# Antibody replacements against a lipocalin-like protein

Target, a lipocalin-like domain-containing protein from Bacteroidota (residues cited without a prefix): MDVQNISGSYVYRSLLNSPYLGEDFYKLKFGEGLMTITQQENGDFTGDFDMGDNYLMTLEGTVYNDGTNTNFKMRAIGVDTTPTKGWIYDYQGIVVPDWPNGIDQILTVVGSVIRVVDHGISKAGVTATFYMVYRG

Starting antibody Fv (heavy chain H: and light chain L:, each numbered sequentially): VH: EVQLQQSGAELVKAGASVKLSCPASGLSFTFYATHWVKQRPEQGLEWIGRILPKYGDTKFDPKFQGKATITADTSSNTAYLQLSSLTSEDTAVYYCARDLEIALLYWGQGTTLTVSS VL: DIQMTQSSSSFSVSLGDRVTITCKATEDISTHLAWYQQKPGSAPRLLISGASNLSTGVPSRFSGSGSGKDYTLSITSLQTEDVATYYCQQGRGATDTFGGGTKLEIK

Computed backbone of the complex, before any changes:
Amino acid sequence: MDVQNISGSYVYRSLLNSPYLGEDFYKLKFGEGLMTITQQENGDFTGDFDMGDNYLMTLEGTVYNDGTNTNFKMRAIGVDTTPTKGWIYDYQGIVVPDWPNGIDQILTVVGSVIRVVDHGISKAGVTATFYMVYRG
Amino acid sequence: EVQLQQSGAELVKAGASVKLSCPASGLSFTFYATHWVKQRPEQGLEWIGRILPKYGDTKFDPKFQGKATITADTSSNTAYLQLSSLTSEDTAVYYCARDLEIALLYWGQGTTLTVSS
Amino acid sequence: DIQMTQSSSSFSVSLGDRVTITCKATEDISTHLAWYQQKPGSAPRLLISGASNLSTGVPSRFSGSGSGKDYTLSITSLQTEDVATYYCQQGRGATDTFGGGTKLEIK
Repeated sequence: MDVQNISGSYVYRSLLNSPYLGEDFYKLKFGEGLMTITQQENGDFTGDFDMGDNYLMTLEGTVYNDGTNTNFKMRAIGVDTTPTKGWIYDYQGIVVPDWPNGIDQILTVVGSVIRVVDHGISKAGVTATFYMVYRG
Repeated sequence: EVQLQQSGAELVKAGASVKLSCPASGLSFTFYATHWVKQRPEQGLEWIGRILPKYGDTKFDPKFQGKATITADTSSNTAYLQLSSLTSEDTAVYYCARDLEIALLYWGQGTTLTVSS
Repeated sequence: DIQMTQSSSSFSVSLGDRVTITCKATEDISTHLAWYQQKPGSAPRLLISGASNLSTGVPSRFSGSGSGKDYTLSITSLQTEDVATYYCQQGRGATDTFGGGTKLEIK
């Protein structure tokens, strides 16, 4: 099965899903940083997530085509030697399809992220919306 | 471990300015906000403002506009509070704190500022 | 800006009491509410984040609840170490305002 190759470097951002228009935008910030993806021919991939200040996570996941969308699933696991030790986040989404008449379209992945386990006062089960924008 | 080691007590004359420091460690300095909180003797807590060091973005309570300036130095992981045109009303303990999950989880020990006439 | 009102400035309490401290916002703050404990001579300590999420190391006799504009901190079976001043703080708006504080005193 041919799957889209998404290998490369991405700008990652995620935002809490607030229904209040007046919410201070910077308080929505859930995560941000640079993700690097290395994909095999079967759609499985590994990668790294660097949030700065030695906040590092490793990435494992897969992309697959279901006939309509290129689906994206991923797990991020904290690096034990960094402050992210014990962190686990799960991702699900899609590779954003191109518009036939789009201009300057950039490879993008969008979806939902969930905190899988507690860490500190950060509670498991919190969800956000994420996007990854290809940069090279 | 998160640590906020505030600068020592200050005695400053009315009309002068002072700059208080809050070196931070343990929690990402650039990603998480640093807040400043004022507490006059035997009074409640007053939020002064905060800075997001990665972006340089600041917000202030309107009561402190023109009185307070908040800056950050990412090379030393230090946040600063500068207070201008000091009066006796500025005599207080000043806390720095780091937020996480829209709450002030980590607090410094406080810096006592005394403004003399 | 969003203002926070704590309905009582002080309570006289007895050991073992159930104590309830209330906080009201001028606008809906969608559980963006924290509670802090402060003892004399010390910095405040975070007790509750997100209106109801107990911070690490805080005894289970503390609990928080509320939604919209109205929030409550409860202490069951009051202990001597709970004698302190308690502050709420909203975090939804552009500013992060505190309530005026509620001091607990042993009678």

All structures and binding changes here are computed predictions, not measurements.

## Step 1

In CDR-H1, H:Leu27 grazes the target's Tyr55, while H:Phe31 lies against Lys29, Gly31 and Glu32. Are H:p.Leu27Phe and H:p.Phe31Ser likely to strengthen binding?

Prediction: No, they probably weaken it, so the starting design remains the parent sequence. H:Phe27 finds no steady partner, and H:Ser31 keeps only a backbone hydrogen bond to Lys29. Losing the ring may loosen the loop, whose backbone bonds to Asp53 and Tyr55 also disappear.

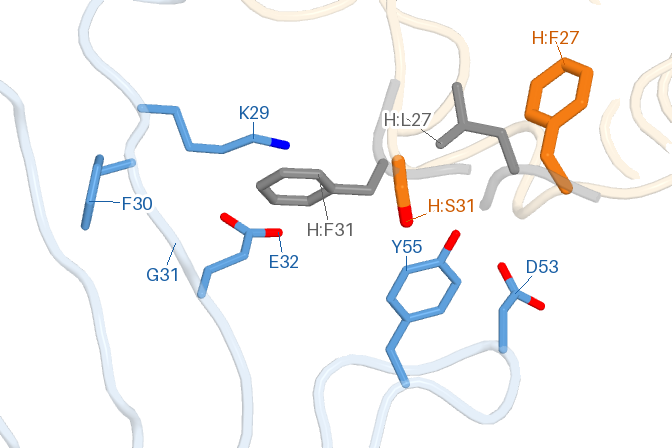
H:p.Phe31Ser and H:p.Leu27Phe near Lys29, Glu32 and Tyr55, with old side chains gray, new ones orange and target residues blue. In every panel, a dashed line is a polar contact in that particular model; the text counts only contacts that most of the models share.

## Step 2

H:Thr30 (CDR-H1) hydrogen-bonds to Asp53, and L:Asp96 (CDR-L3) forms a salt bridge with Lys27. Do H:p.Thr30Lys and L:p.Asp96Gln improve complementarity with the target?

Prediction: No, modelled binding worsens sharply, and both are dropped. The complex cannot be placed reliably. Removing a short hydrogen-bonding side chain and a charge pair together may explain this.

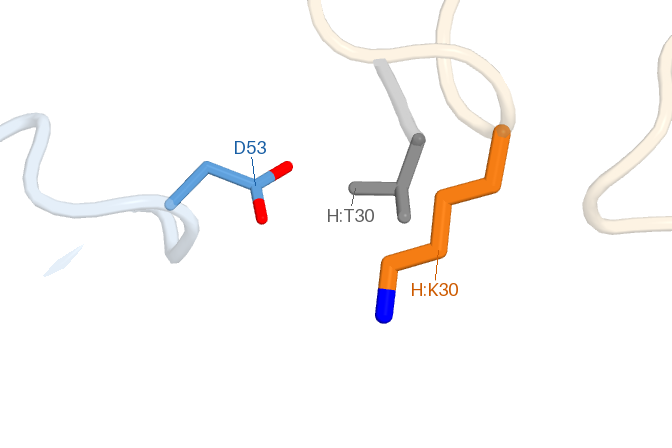
H:p.Thr30Lys beside Asp53.

## Step 3

H:Phe29 (CDR-H1) brushes Asp53, H:Tyr55 (CDR-H2) hydrogen-bonds to Glu32, L:Ser55 (CDR-L2) skims Ile121, and L:Arg92 (CDR-L3) rests on Tyr20. Is the combination of H:p.Phe29Tyr, H:p.Tyr55Glu, L:p.Ser55Asp and L:p.Arg92Ser positive, negative or null for affinity?

Prediction: Negative, most likely, so the parent sequence stands. H:Tyr29 changes little and L:Asp55 meets Ile121, but H:Glu55 loses Glu32 and L:Ser92 only grazes its neighbours. Like charges near Glu32 and reduced coverage of Tyr20 are plausible costs.

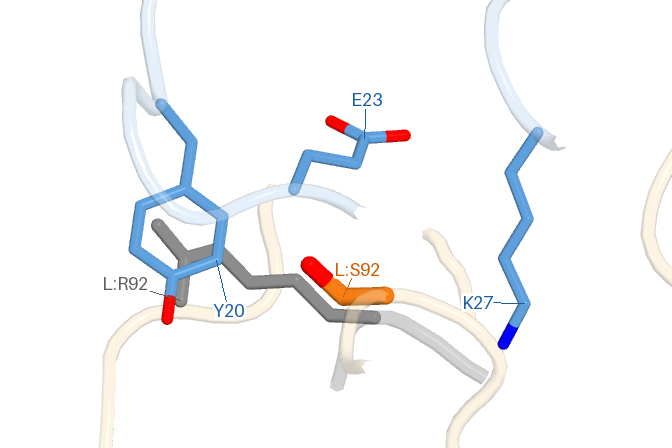
L:p.Arg92Ser with Tyr20, Glu23 and Lys27.

## Step 4

H:Tyr32 (CDR-H1) sits against the target's Tyr55, while H:Tyr55 bonds to Glu32. Are H:p.Tyr32Arg and H:p.Tyr55Leu likely to strengthen binding?

Prediction: No, they probably weaken it greatly, and neither is kept. No dependable arrangement emerges. An aromatic contact is removed and leucine cannot supply tyrosine's hydroxyl, so either could be responsible.

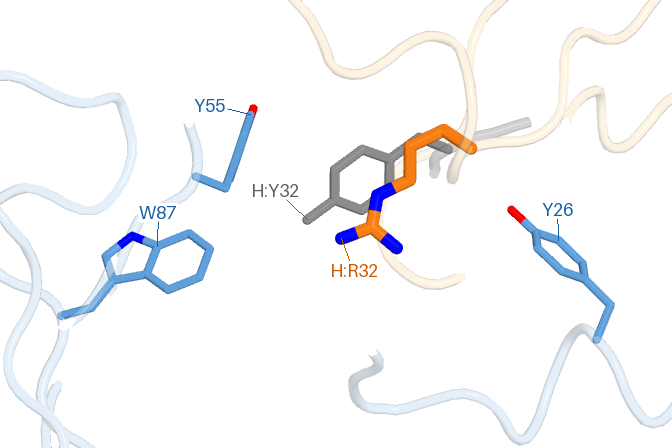
H:p.Tyr32Arg with the target's Tyr26, Tyr55 and Trp87.

## Step 5

H:Leu52 (CDR-H2) leans on Tyr26, in a target helix. Does H:p.Leu52Asp improve complementarity?

Prediction: Yes, modelled binding improves, and this becomes the parent sequence. Aspartate keeps the Tyr26 contact and adds a salt bridge to Lys29, probably supplying a countercharge that leucine cannot. H:Lys59 also pairs with Asp24, although H:Arg50 now lies near the like-charged Lys27.

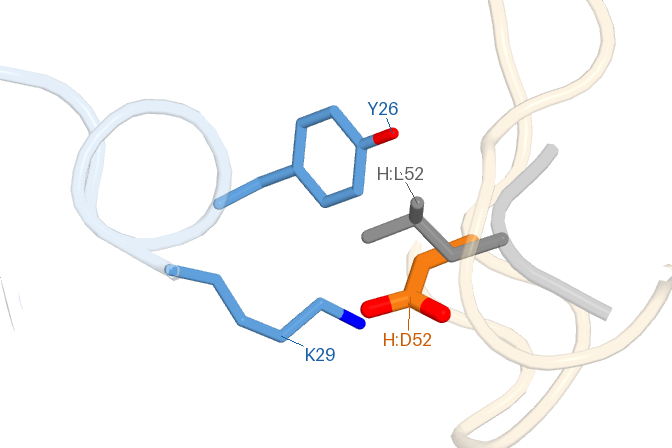
H:p.Leu52Asp with Tyr26 and Lys29.

## Step 6

H:Ser28 (CDR-H1) bonds to Asp53 and Tyr55. In CDR-H3, H:Asp99 bonds to Tyr26 and H:Glu101 to Arg115 and Ser122, while L:Arg92 engages Tyr20 and Glu23. How do H:p.Ser28Thr, H:p.Asp99Asn, H:p.Glu101Met and L:p.Arg92Lys rate for affinity: positive, negative or null?

Prediction: Strongly negative, most likely, and all are discarded. The binding mode is uncertain. Methionine cannot reproduce the Arg115 salt bridge, but the three milder replacements may also contribute.

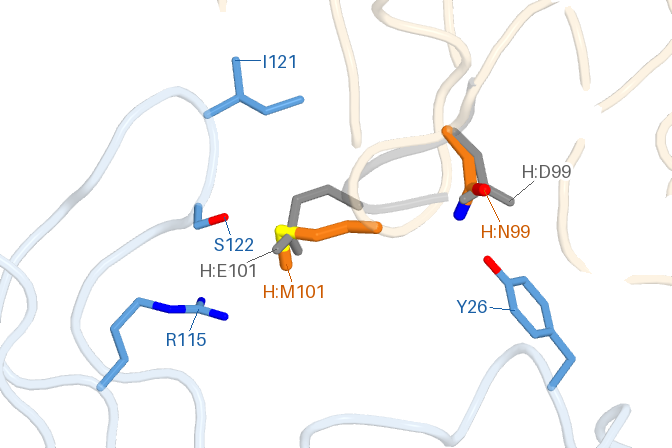
H:p.Glu101Met and H:p.Asp99Asn, overlaid on the parent's pose, with Tyr26, Arg115, Ile121 and Ser122.

## Step 7

H:Phe31 covers Lys29, Gly31 and Glu32, while H:Arg50 (CDR-H2) pairs with Asp24 and touches Tyr26. Are H:p.Phe31Asp and H:p.Arg50Ile likely to strengthen binding?

Prediction: No, they probably weaken it severely, leaving the parent sequence in place. The model settles on no convincing complex. Aspartate would trade a ring for negative charge near Glu32, and isoleucine cannot pair with Asp24.

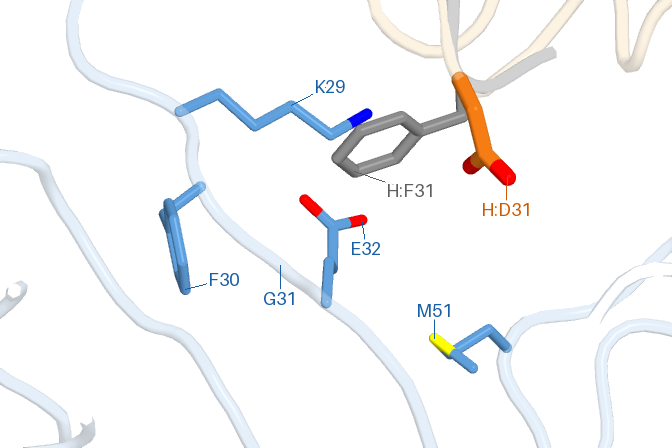
H:p.Phe31Asp with Lys29, Gly31, Glu32 and Met51.

## Step 8

H:Arg50 and H:Asp52 both touch Tyr26 and form salt bridges with Asp24 and Lys29, respectively. Do H:p.Arg50His and H:p.Asp52Pro improve complementarity?

Prediction: No, modelled binding worsens markedly, and the pair is set aside. Both new residues still meet Tyr26, but both salt bridges vanish and H:Phe31 shifts toward Met51 and Tyr55. The lost charge pairs probably outweigh any relief from repulsion with Lys27.

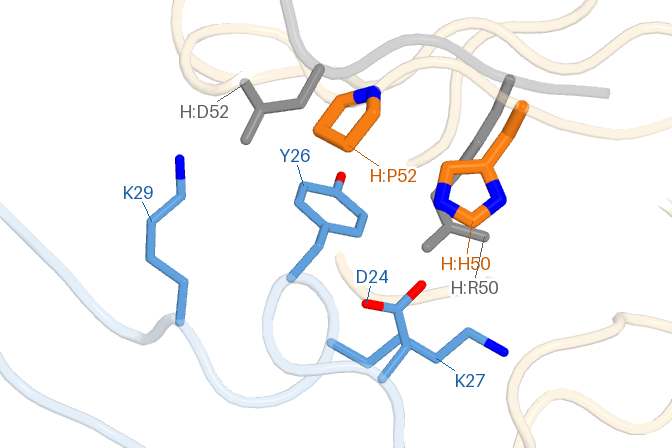
H:p.Arg50His and H:p.Asp52Pro with Asp24, Tyr26, Lys27 and Lys29.

## Step 9

L:Ser55 skims Ile121, and the backbone of L:Gly91 (CDR-L3) bonds to Lys27. Are L:p.Ser55Thr and L:p.Gly91Leu positive, negative or null for affinity?

Prediction: Negative, most likely, so neither carries forward. Both positions keep their contacts without adding any, while H:Glu101 slips off Ile121. The contacts offer little further explanation.

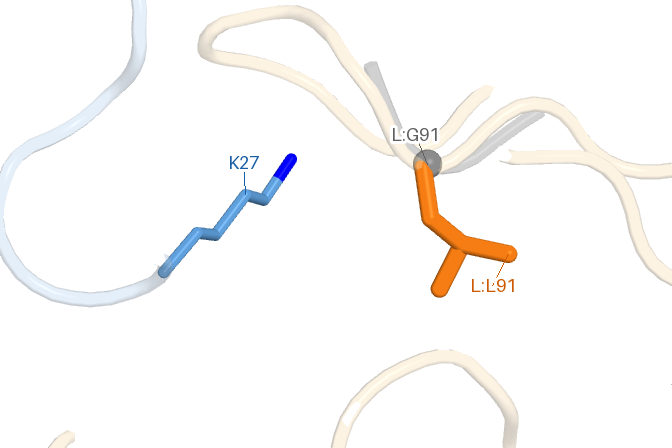
L:p.Gly91Leu beside Lys27.

## Step 10

H:Ser28 bonds to Asp53 and Tyr55, and L:Ser55 skims Ile121. In CDR-H3, H:Leu100 touches Ile121 and H:Ile102 has no steady partner. Are H:p.Ser28Gly, H:p.Leu100Gln, H:p.Ile102Phe and L:p.Ser55Leu likely to strengthen binding?

Prediction: Yes, likely, and all four enter the parent sequence. H:Gln100 keeps Ile121 and adds a hydrogen bond to Ser122, H:Phe102 reaches Leu16 and Lys27, and L:Leu55 settles against Ile121. H:Gly28 holds Asp53 through its backbone, while H:Phe31 moves onto Met51 and Tyr55. Greater hydrophobic coverage plausibly helps, though no single replacement can be credited.

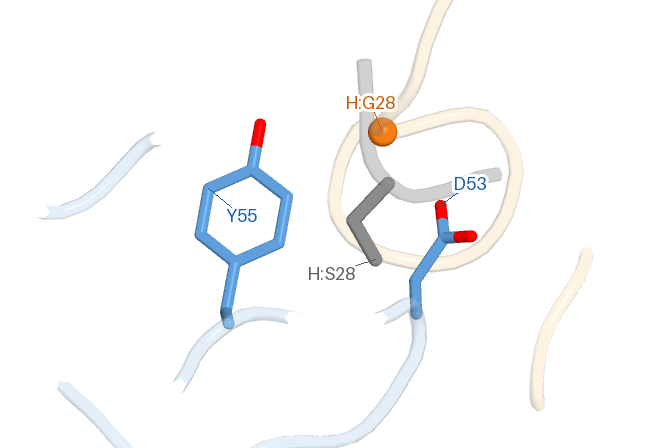
H:p.Ser28Gly with the target's Asp53 and Tyr55.

## Step 11

H:Thr30 bonds to Asp53 through its backbone, H:Asp52 pairs with Lys29, H:Asp99 bonds to Tyr26, and H:Gln100 to Ser122. Do H:p.Thr30Ile, H:p.Asp52Glu, H:p.Asp99Glu and H:p.Gln100Trp improve complementarity?

Prediction: No, modelled binding is much worse, and the set is dropped. No trustworthy placement is found. Every side chain grows, so crowding may disrupt the polar contacts even though the charges are preserved.

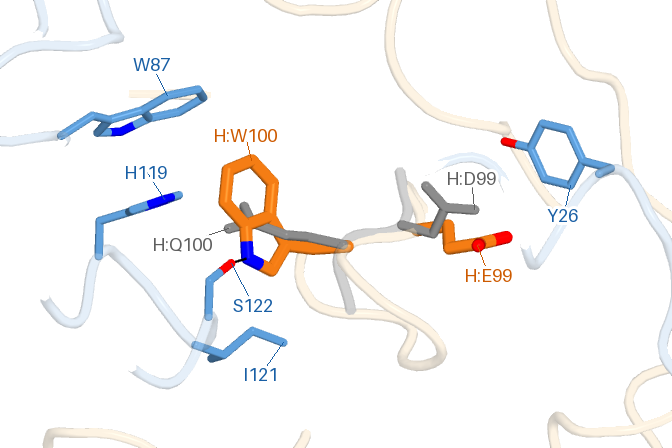
H:p.Gln100Trp and H:p.Asp99Glu with Tyr26, Trp87, His119, Ile121 and Ser122.

## Step 12

H:Ala33 (CDR-H1) touches Tyr26 and bonds to it through the backbone, whereas L:His32 (CDR-L1) now lacks a steady partner. Are H:p.Ala33Asp and L:p.His32Arg positive, negative or null for affinity?

Prediction: Positive, most likely, and both join the parent sequence. H:Asp33 hydrogen-bonds to Tyr26, as H:Asp52 now does too, and the longer, positively charged L:Arg32 forms a salt bridge with Glu23. Together these gains seem to outweigh the loss of the bridges from H:Arg50 and H:Lys59 to Asp24.

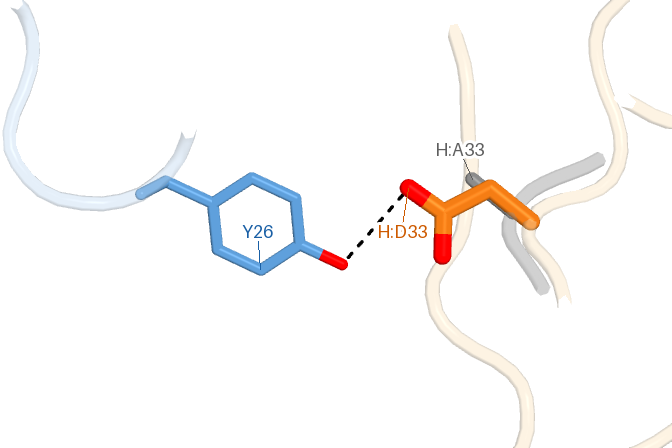
H:p.Ala33Asp beside Tyr26.

## Step 13

H:Phe29 hydrogen-bonds to Asp53 through its backbone. Is H:p.Phe29Ile likely to strengthen binding?

Prediction: No, it probably weakens it, so phenylalanine stays. The backbone bond survives and H:Phe31 gains another to Asp53, while H:Leu105 leaves Ile121. These contacts do not clearly explain the decline, but the ring may support the shape of CDR-H1.

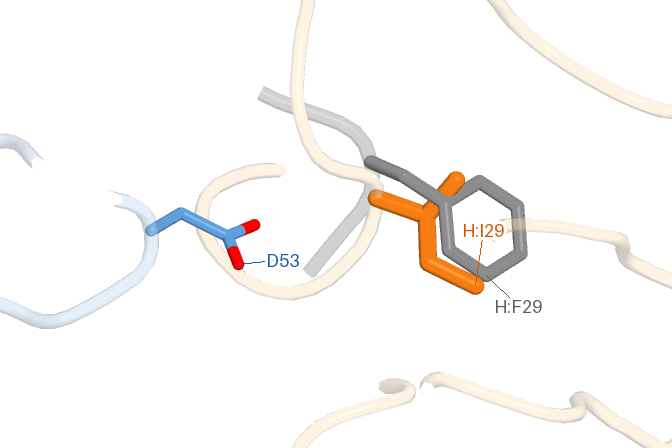
H:p.Phe29Ile beside Asp53.

## Step 14

H:Phe29 holds Asp53 by its backbone, and L:Asp96 pairs with Lys27. Do H:p.Phe29Asn and L:p.Asp96Gln improve complementarity?

Prediction: No, modelled binding worsens steeply, and neither is retained. H:Asn29 loses Asp53. L:Gln96 offers Lys27 a neutral hydrogen bond in place of the salt bridge, and the L:Gly93 backbone releases Lys27. Step 2 also combines this glutamine with a large predicted decline, suggesting that the charge matters, though neither step isolates it.

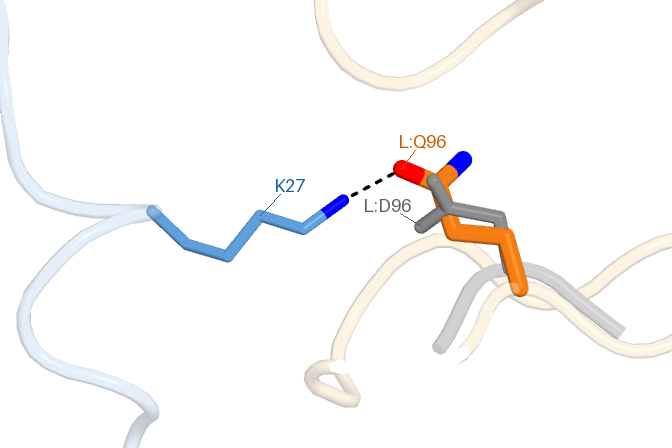
L:p.Asp96Gln beside Lys27.

## The resulting design

The best design combines the replacements from steps 5, 10 and 12. Its interface is confidently modelled, and its predicted binding is far better than the starting design's.

Final sequence: VH: EVQLQQSGAELVKAGASVKLSCPASGLGFTFYDTHWVKQRPEQGLEWIGRIDPKYGDTKFDPKFQGKATITADTSSNTAYLQLSSLTSEDTAVYYCARDQEFALLYWGQGTTLTVSS VL: DIQMTQSSSSFSVSLGDRVTITCKATEDISTRLAWYQQKPGSAPRLLISGASNLLTGVPSRFSGSGSGKDYTLSITSLQTEDVATYYCQQGRGATDTFGGGTKLEIK

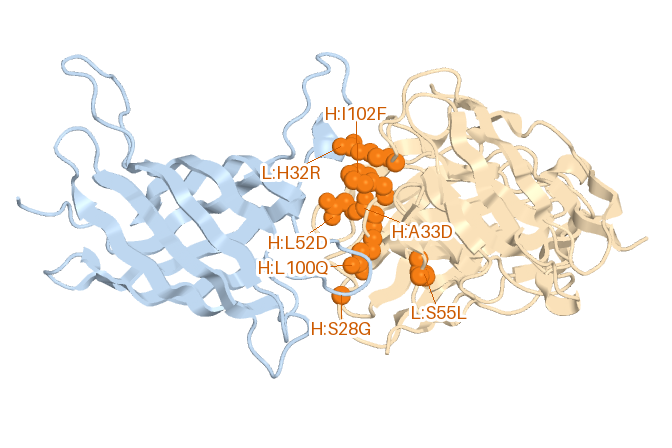
The final complex, with the target pale blue, the antibody pale orange and side chains that differ from the start as orange spheres.

## What this target wants

The predictions favor matched charges: aspartate at H:52 for Lys29 and at L:96 for Lys27, glutamate at H:101 for Arg115, lysine at H:54 for Glu32, and arginine at L:32 and L:92 for Glu23. They favor hydrogen bonds from H:Asp33 and H:Asp52 to Tyr26, H:Tyr55 to Glu32, H:Gln100 to Ser122, and H:Thr30 and the neighbouring backbone to Asp53.

Hydrophobic side chains complete the modelled interface: H:Phe31 against Met51, Tyr55 and Trp87, H:Phe102 against Leu16 and Lys27, and L:Leu55 and H:Leu105 against Ile121.

The predictions disfavor replacing H:Phe29, stripping aromatic rings from H:31, H:32 or H:55, neutralizing the salt bridges to Lys27, Lys29 or Arg115, and enlarging several polar contact residues at once. Only H:p.Leu52Asp and H:p.Phe29Ile are tested alone, so the other preferences are inferred from combined replacements and modelled contacts.